The target is small, acid-soluble spore protein I from Bacillales.

Target sequence: MDLDLRKAVIHNVKEDTQDQLKDTIVDAIQRGEEKMLPGLGVLFEVIWNHADTQEQKMMLETLEQGLSQA

Starting minibinder sequence: SRYISVTITADDSASTNLAFLMDVYETAKELIEEYKGKDLTIRVRDENGNTYSLSEFYRTKGLKRVTLDVEIDDQ

Folding the sequences together gives this model.
């Protein structure tokens, strides 16, 4: 049985344009439902794994700033 | 063999392919847990009668309603 979450999410969005990906991310955040969190997690993992060291540093700085204001 | 069918329809707030995918994924996951210890075969069927494996379904776009056709066998 093929219930690999990473595979499911990645295959679902793989051919999407940046605009479609933005709509997907914004929708997942705006709906606020727990079921969407694993999907957002997979997308973040893809971003992180394909980012270079400087991009990762920027992502961490943004995350740290966001967490300090939460 | 036992056979069951479960229909999933996108709700009013499911505006993206990923949102609908997560609904279907969670339903399939629940079925596998419910029948743990059995041999399950899950096929996804759309409104036009096209059928997909789960892997094929992951790549679909624009679907708002599918039926999971489940065959349950003893191992």
């Amino acid at each position: 049985m093929d219930l690999d979450l990473r595979k499911a999410v990645i295959h679902n969005v793989k051919e999407d344009t940046q605009d479609q990906l933005k709509d997907t991310i914004v929708d997942a955040i705006q709906r606020g439902e727990e079921k969407m969190l694993p999907g957002l997690g997979v997308l973040f993992e893809v971003i992180w794994n394909h980012a270079d060291t400087q991009e990762q540093k920027m992502m961490l700085e943004t995350l740290e700033q966001g967490l300090s204001q939460a | 063999s036992r056979y069951i069918s479960v229909t999933i329809t996108a709700d009013d707030s499911a505006s993206t392919n990923l949102a609908f995918l997560m609904d279907v994924y969670e339903t399939a996951k629940e079925l596998i847990e419910e029948y743990k210890g059995k041999d399950l075969t899950i096929r996804v069927r759309d409104e036009n009668g096209n059928t997909y494996s789960l892997s094929e379904f992951y790549r679909t776009k624009g679907l708002k309603r599918v039926t999971l056709d489940v065959e349950i066998d003893d191992q």

All structures and effects on binding described here are computed predictions, not measurements.

## Mutant 1: Met22 to Phe

Changing binder Met22 to Phe, in the first helix, is disfavored by the calculation. Methionine lies against target Leu5 and Met36, whereas the ring meets Lys35 and Pro38 instead. A flexible chain may fit this nonpolar patch better than a rigid ring, and Met22 stays.

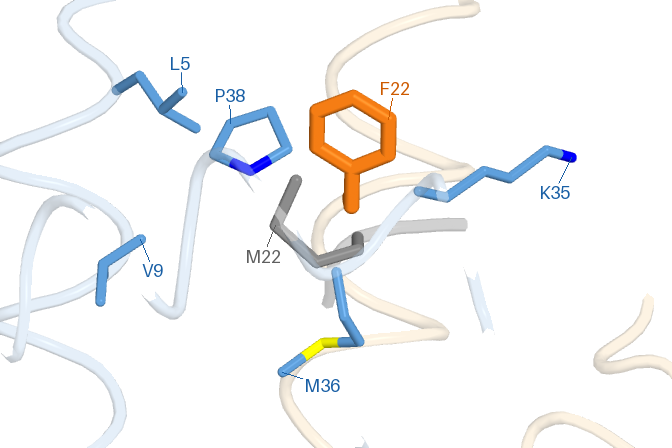
Binder Met22 to Phe near target Leu5, Lys35, Met36 and Pro38, with the old side chain gray, the new one orange and target residues blue. Only one of the repeated predictions is pictured each time, with dashes for its possible hydrogen bonds; the description keeps to bonds found in a majority of the models.

## Mutant 2: Ile32 to Met

The modelled interface improves with Ile32 to Met, further along the same binder helix. Both side chains contact target Met1 and Leu3, so the gain may reflect a better fit of the longer, unbranched chain against the same partners. Met32 enters the parent sequence, the best design so far.

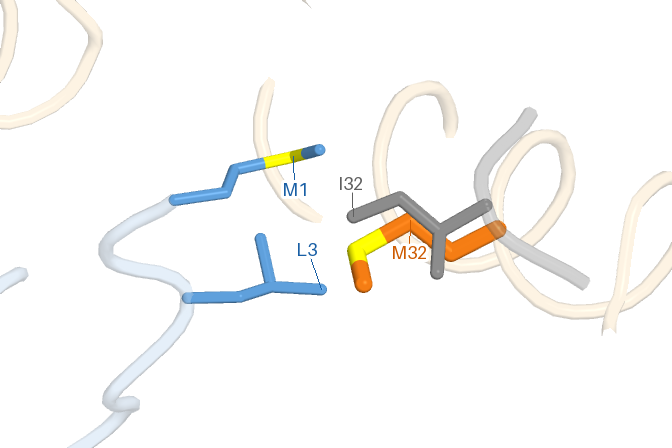
Binder Ile32 to Met beside target Met1 and Leu3.

## Mutant 3: Gln75 to Asn

Gln75 to Asn, at the binder's C-terminus, is expected to hurt and is not kept. Neither residue makes a lasting contact with the target, so contacts do not explain the result.

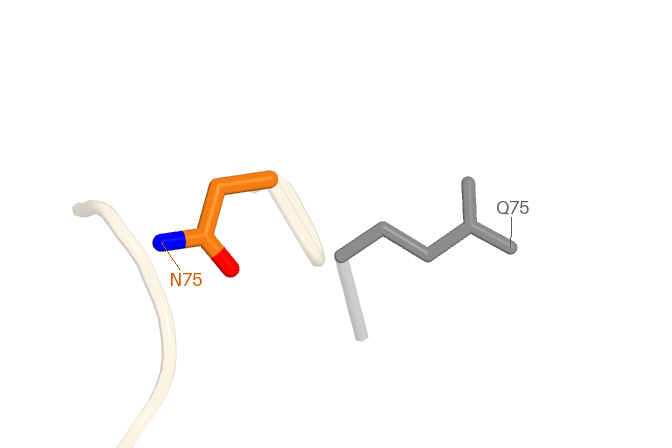
Binder Gln75 to Asn, with no target residue close enough to draw.

## Mutant 4: Lys61 to Arg

The calculation disfavors Lys61 to Arg, in a binder loop. Either residue forms a hydrogen bond to the backbone of target Asn12 and a salt bridge with target Asp16, and binder Ser15 even gains a hydrogen bond to target Arg31. These contacts leave the decline unexplained. Lys61 is retained.

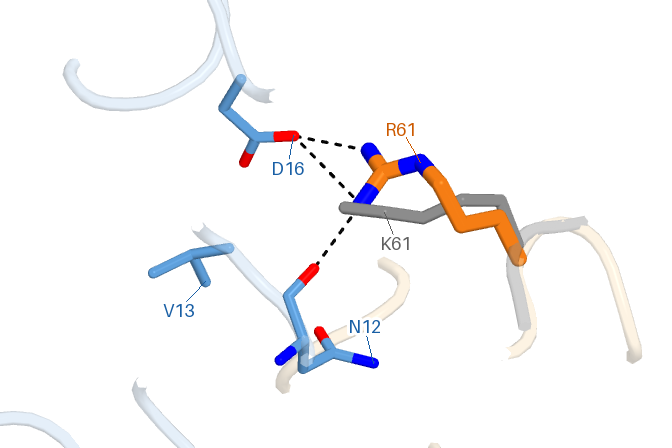
Binder Lys61 to Arg with target Asn12, Val13 and Asp16.

## Mutant 5: Tyr25 to Gly and Arg59 to Thr

Combining Tyr25 to Gly in the binder's first helix with Arg59 to Thr in its second is strongly disfavored, and both are dropped. In the parent sequence, Tyr25 covers target Leu3 and Leu5, and Arg59 hydrogen-bonds to target His11. The mutant cannot be placed reliably on the target. Glycine removes the ring and may destabilize the helix, but this pair does not separate the two effects.

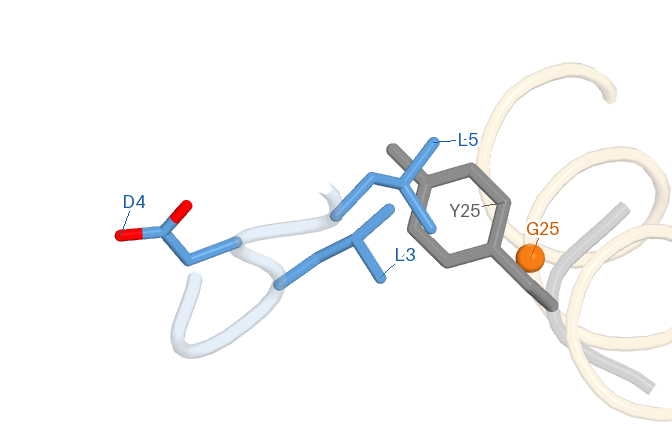
Binder Tyr25 to Gly near target Leu3, Asp4 and Leu5.

## Mutant 6: Asn17 to Thr and Arg59 to Asn

With Asn17 to Thr in the binder's first helix and Arg59 to Asn, the modelled interface deteriorates sharply. Thr17 rests on target Asn12, which Asn17 only grazes, while a backbone hydrogen bond replaces the arginine's contacts with target His11. Nearby, binder Leu18 loses its backbone hydrogen bond to target Asn12, and binder Ser13 gains bonds to target Asp27 and Arg31. Neither mutation can be blamed alone, and neither is kept.

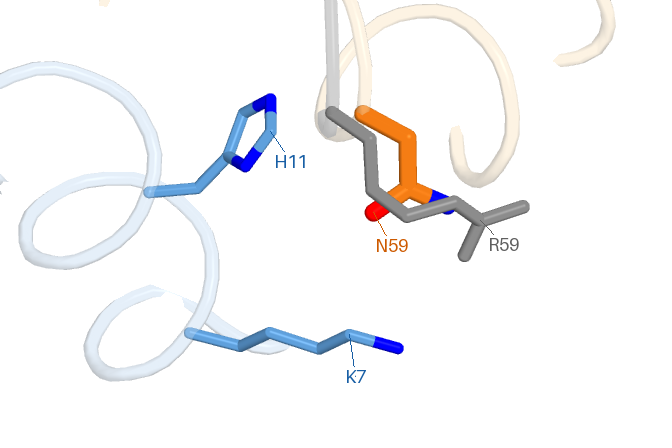
Binder Arg59 to Asn near target Lys7 and His11, with the old binder superimposed on the new pose.

## Mutant 7: Tyr25 to Ser and Lys29 to Arg

Tyr25 to Ser with Lys29 to Arg, one turn apart in the binder's first helix, is expected to hurt greatly. Both original residues lie against target Leu3, and the mutant has no dependable modelled position. Loss of the ring is a plausible cause shared with mutant 5, although it is not isolated. The parent sequence stands.

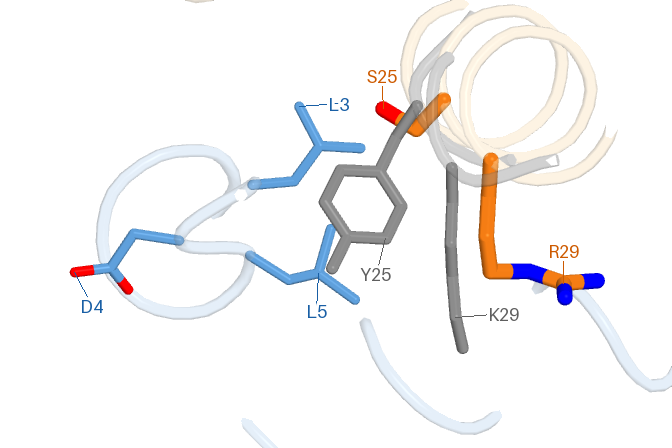
Binder Tyr25 to Ser and Lys29 to Arg near target Leu3, Asp4 and Leu5.

## Mutant 8: Ser55 to Glu

Ser55 to Glu, in the binder's second helix, is favored by the calculation. Serine hydrogen-bonds to target Asp2, whereas the longer, negatively charged glutamate lies along target Lys7 and forms a salt bridge with it, the likely source of the gain. Binder Tyr25 adds contacts with target Asp4, Ala8 and the Leu5 backbone, while binder Tyr58 loses its bond to the target Asp2 backbone. Glu55 is carried forward.

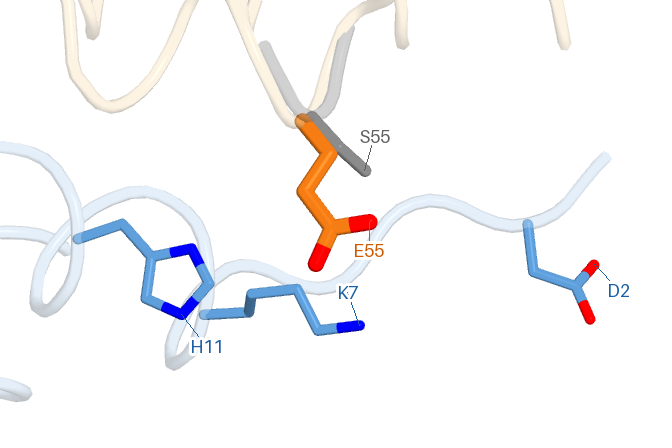
Binder Ser55 to Glu with target Asp2, Lys7 and His11.

## Mutant 9: Leu21 to Ser

The modelled interface deteriorates markedly with Leu21 to Ser, in the binder's first helix. Leucine sits against target Ala8 and Asn12, while serine offers only a hydrogen bond to Asn12. Binder Tyr25, Tyr58 and Arg59 also lose hydrogen bonds, suggesting that leucine's bulk helps seat both helices. Leu21 remains.

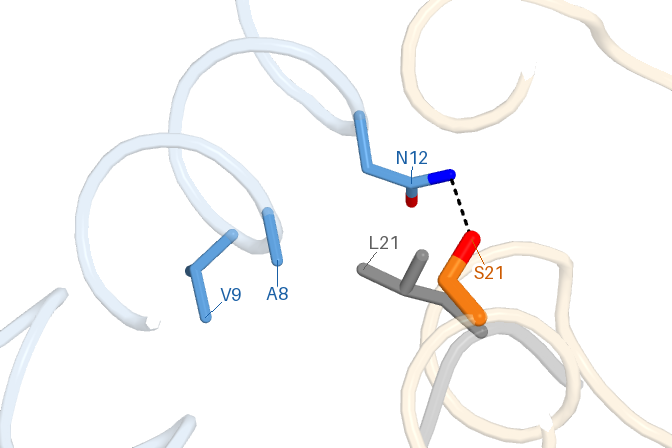
Binder Leu21 to Ser beside target Ala8, Val9 and Asn12.

## Mutant 10: Glu55 to Leu

The calculation strongly disfavors binder Glu55 to Leu. Leucine still touches target Lys7 and also reaches His11, but it cannot form the salt bridge, and binder Tyr25 loses the contacts gained in mutant 8. Nonpolar contact appears to be no substitute for charge here, and Glu55 stays.

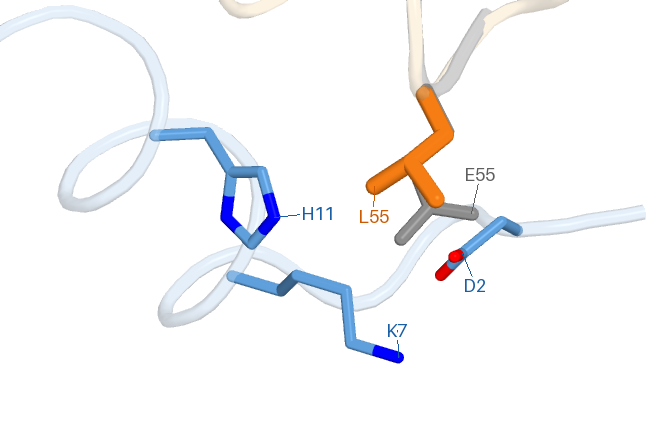
Binder Glu55 to Leu with target Asp2, Lys7 and His11.

## Mutant 11: Arg59 to Ser

Binder Arg59 to Ser leaves the prediction essentially unchanged and is not adopted. Serine only brushes target His11, so the arginine's packing and hydrogen bond there seem dispensable. This points toward the accompanying mutations in mutants 5 and 6, although Thr and Asn at position 59 may carry their own costs.

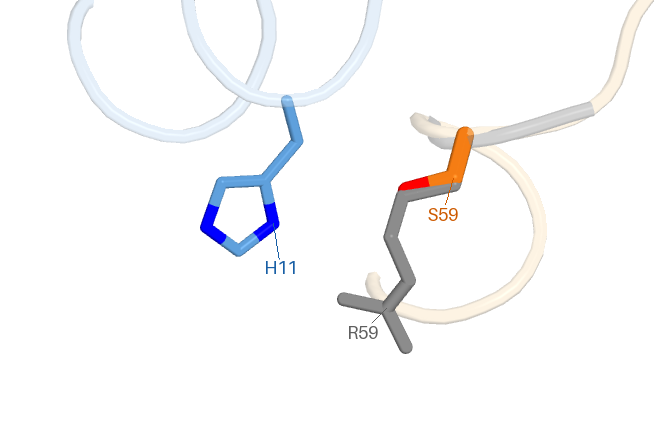
Binder Arg59 to Ser beside target His11.

## Mutant 12: Ser15 to Met and Asp23 to Ser

Ser15 to Met in a binder loop, together with Asp23 to Ser in the first helix, is expected to help. Met15 lies against target Arg31 in place of a hydrogen bond, and Ser23 hydrogen-bonds to target Lys35 in place of a salt bridge. Binder Thr16 gains contact with target Thr24 and a backbone hydrogen bond to Asp27, while binder Leu18 trades target Met36 for Val13. Closer packing around the loop may explain the gain, but the credit belongs to the pair. Both join the parent sequence.

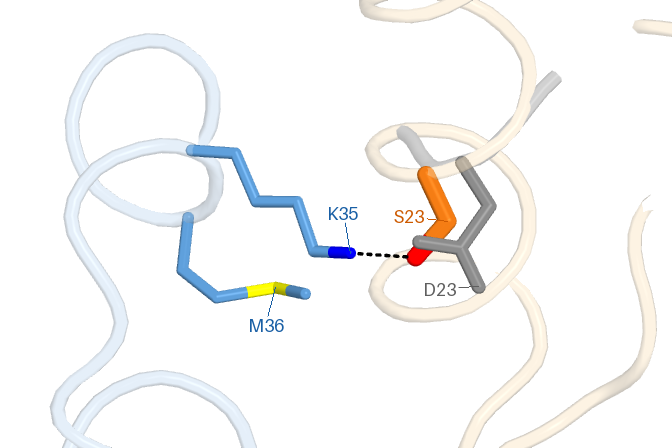
Binder Asp23 to Ser with target Lys35 and Met36.

## Mutant 13: Glu55 to Ser

Reverting binder Glu55 to Ser is heavily disfavored in the calculation. The salt bridge with target Lys7 disappears, serine finds no stable partner, and binder Tyr58 loses a backbone hydrogen bond to target Asn12. This again suggests that the charge pair matters, and Glu55 is retained.

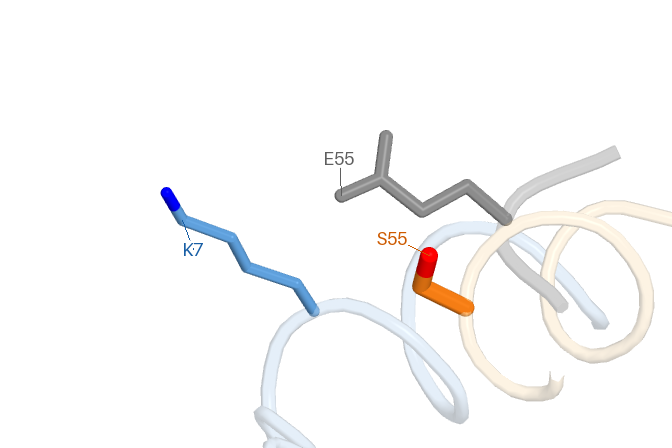
Binder Glu55 to Ser beside target Lys7.

## Mutant 14: Asp11 to Trp

Asp11 to Trp, in a binder loop, is expected to hurt. In the parent sequence, the aspartate forms a salt bridge with target Arg31 but sits near the like charge of target Glu33. Tryptophan rests on Glu33 and gives up the bridge, while binder Met15 and Thr16 lose contacts gained in mutant 12. These losses apparently outweigh any relief of repulsion, so Asp11 stays.

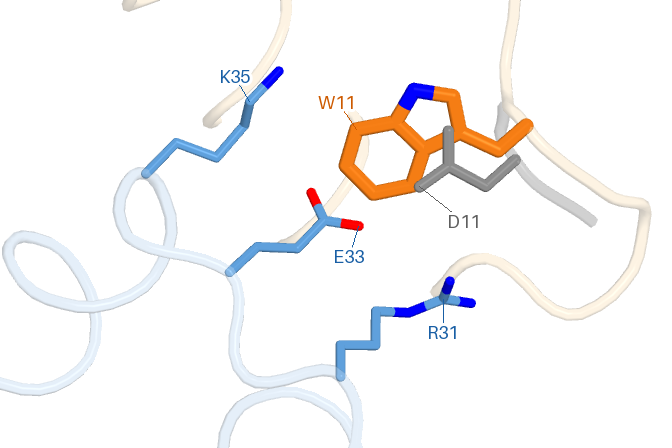
Binder Asp11 to Trp with target Arg31, Glu33 and Lys35.

## Mutant 15: Asn17 to Tyr

On changing binder Asn17 to Tyr, the modelled interface deteriorates severely. Both side chains only skim target Asn12, so direct contacts explain little. However, binder Thr16 and Leu18 lose backbone hydrogen bonds to target Asp27 and Asn12, respectively, which suggests a local backbone shift. The mutation is discarded.

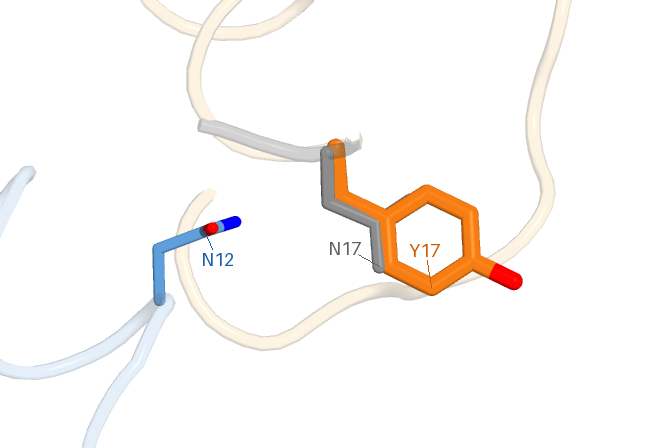
Binder Asn17 to Tyr beside target Asn12.

## Mutant 16: Ala14 to Glu and Tyr25 to Lys

Pairing Ala14 to Glu in a binder loop with Tyr25 to Lys is strongly disfavored by the calculation. Position 14 hardly reaches target Asp27 and Arg31 in either form. Lys25 keeps contact with target Leu5 and Ala8 but no longer covers Leu3 and Asp4, and its hydrogen bond moves from the Leu5 backbone to that of Leu3. Losing the ring is the likelier cause, though Glu14 cannot be excluded. Neither is kept.

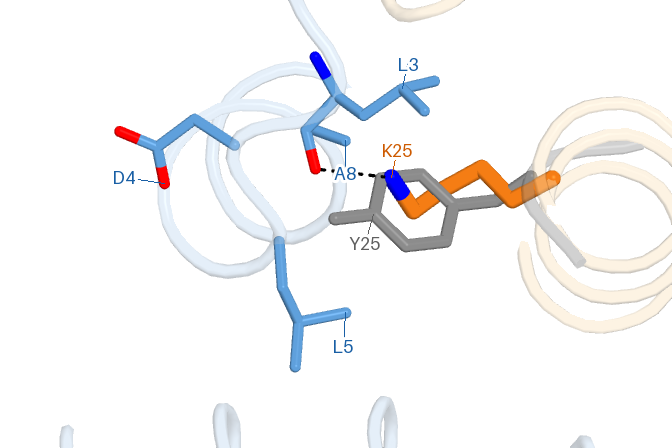
Binder Tyr25 to Lys with target Leu3, Asp4, Leu5 and Ala8.

## Final design and target preferences

The best design is mutant 12, which carries Ser15 to Met, Asp23 to Ser, Ile32 to Met and Ser55 to Glu. The calculation favors it far above the start and models its interface with confidence.

Final sequence: SRYISVTITADDSAMTNLAFLMSVYETAKELMEEYKGKDLTIRVRDENGNTYSLEEFYRTKGLKRVTLDVEIDDQ

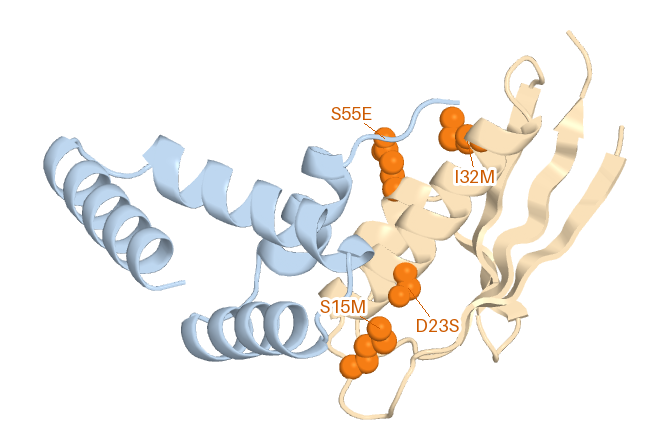
The final complex, with the target pale blue, the binder pale orange and side chains that differ from the start as orange spheres.

The predictions favor a largely nonpolar first helix lying along the target's N-terminal region: leucine at binder position 21 against target Ala8 and Asn12, flexible methionine at 22 against target Leu5, and methionine at 32 against target Met1 and Leu3. Tyrosine at 25 also appears important, although it is only replaced alongside other mutations. Around this face, they favor binder Glu55 opposite target Lys7, binder Lys61 opposite target Asp16, and binder Asp11 opposite target Arg31. Binder Met15 and Ser23 are favored as a pair, and Asn17 is preferred despite its slight contact. Binder Thr16, Leu18 and Tyr58 supply packing and backbone hydrogen bonds but are untested, while position 59 tolerates serine.

In the binder, the predictions argue against shrinking Leu21 to a polar residue, removing the ring at 25, neutralizing Glu55, or placing bulky aromatic side chains at 11, 17 or 22. Even the conservative Lys61 to Arg and Gln75 to Asn are expected to hurt.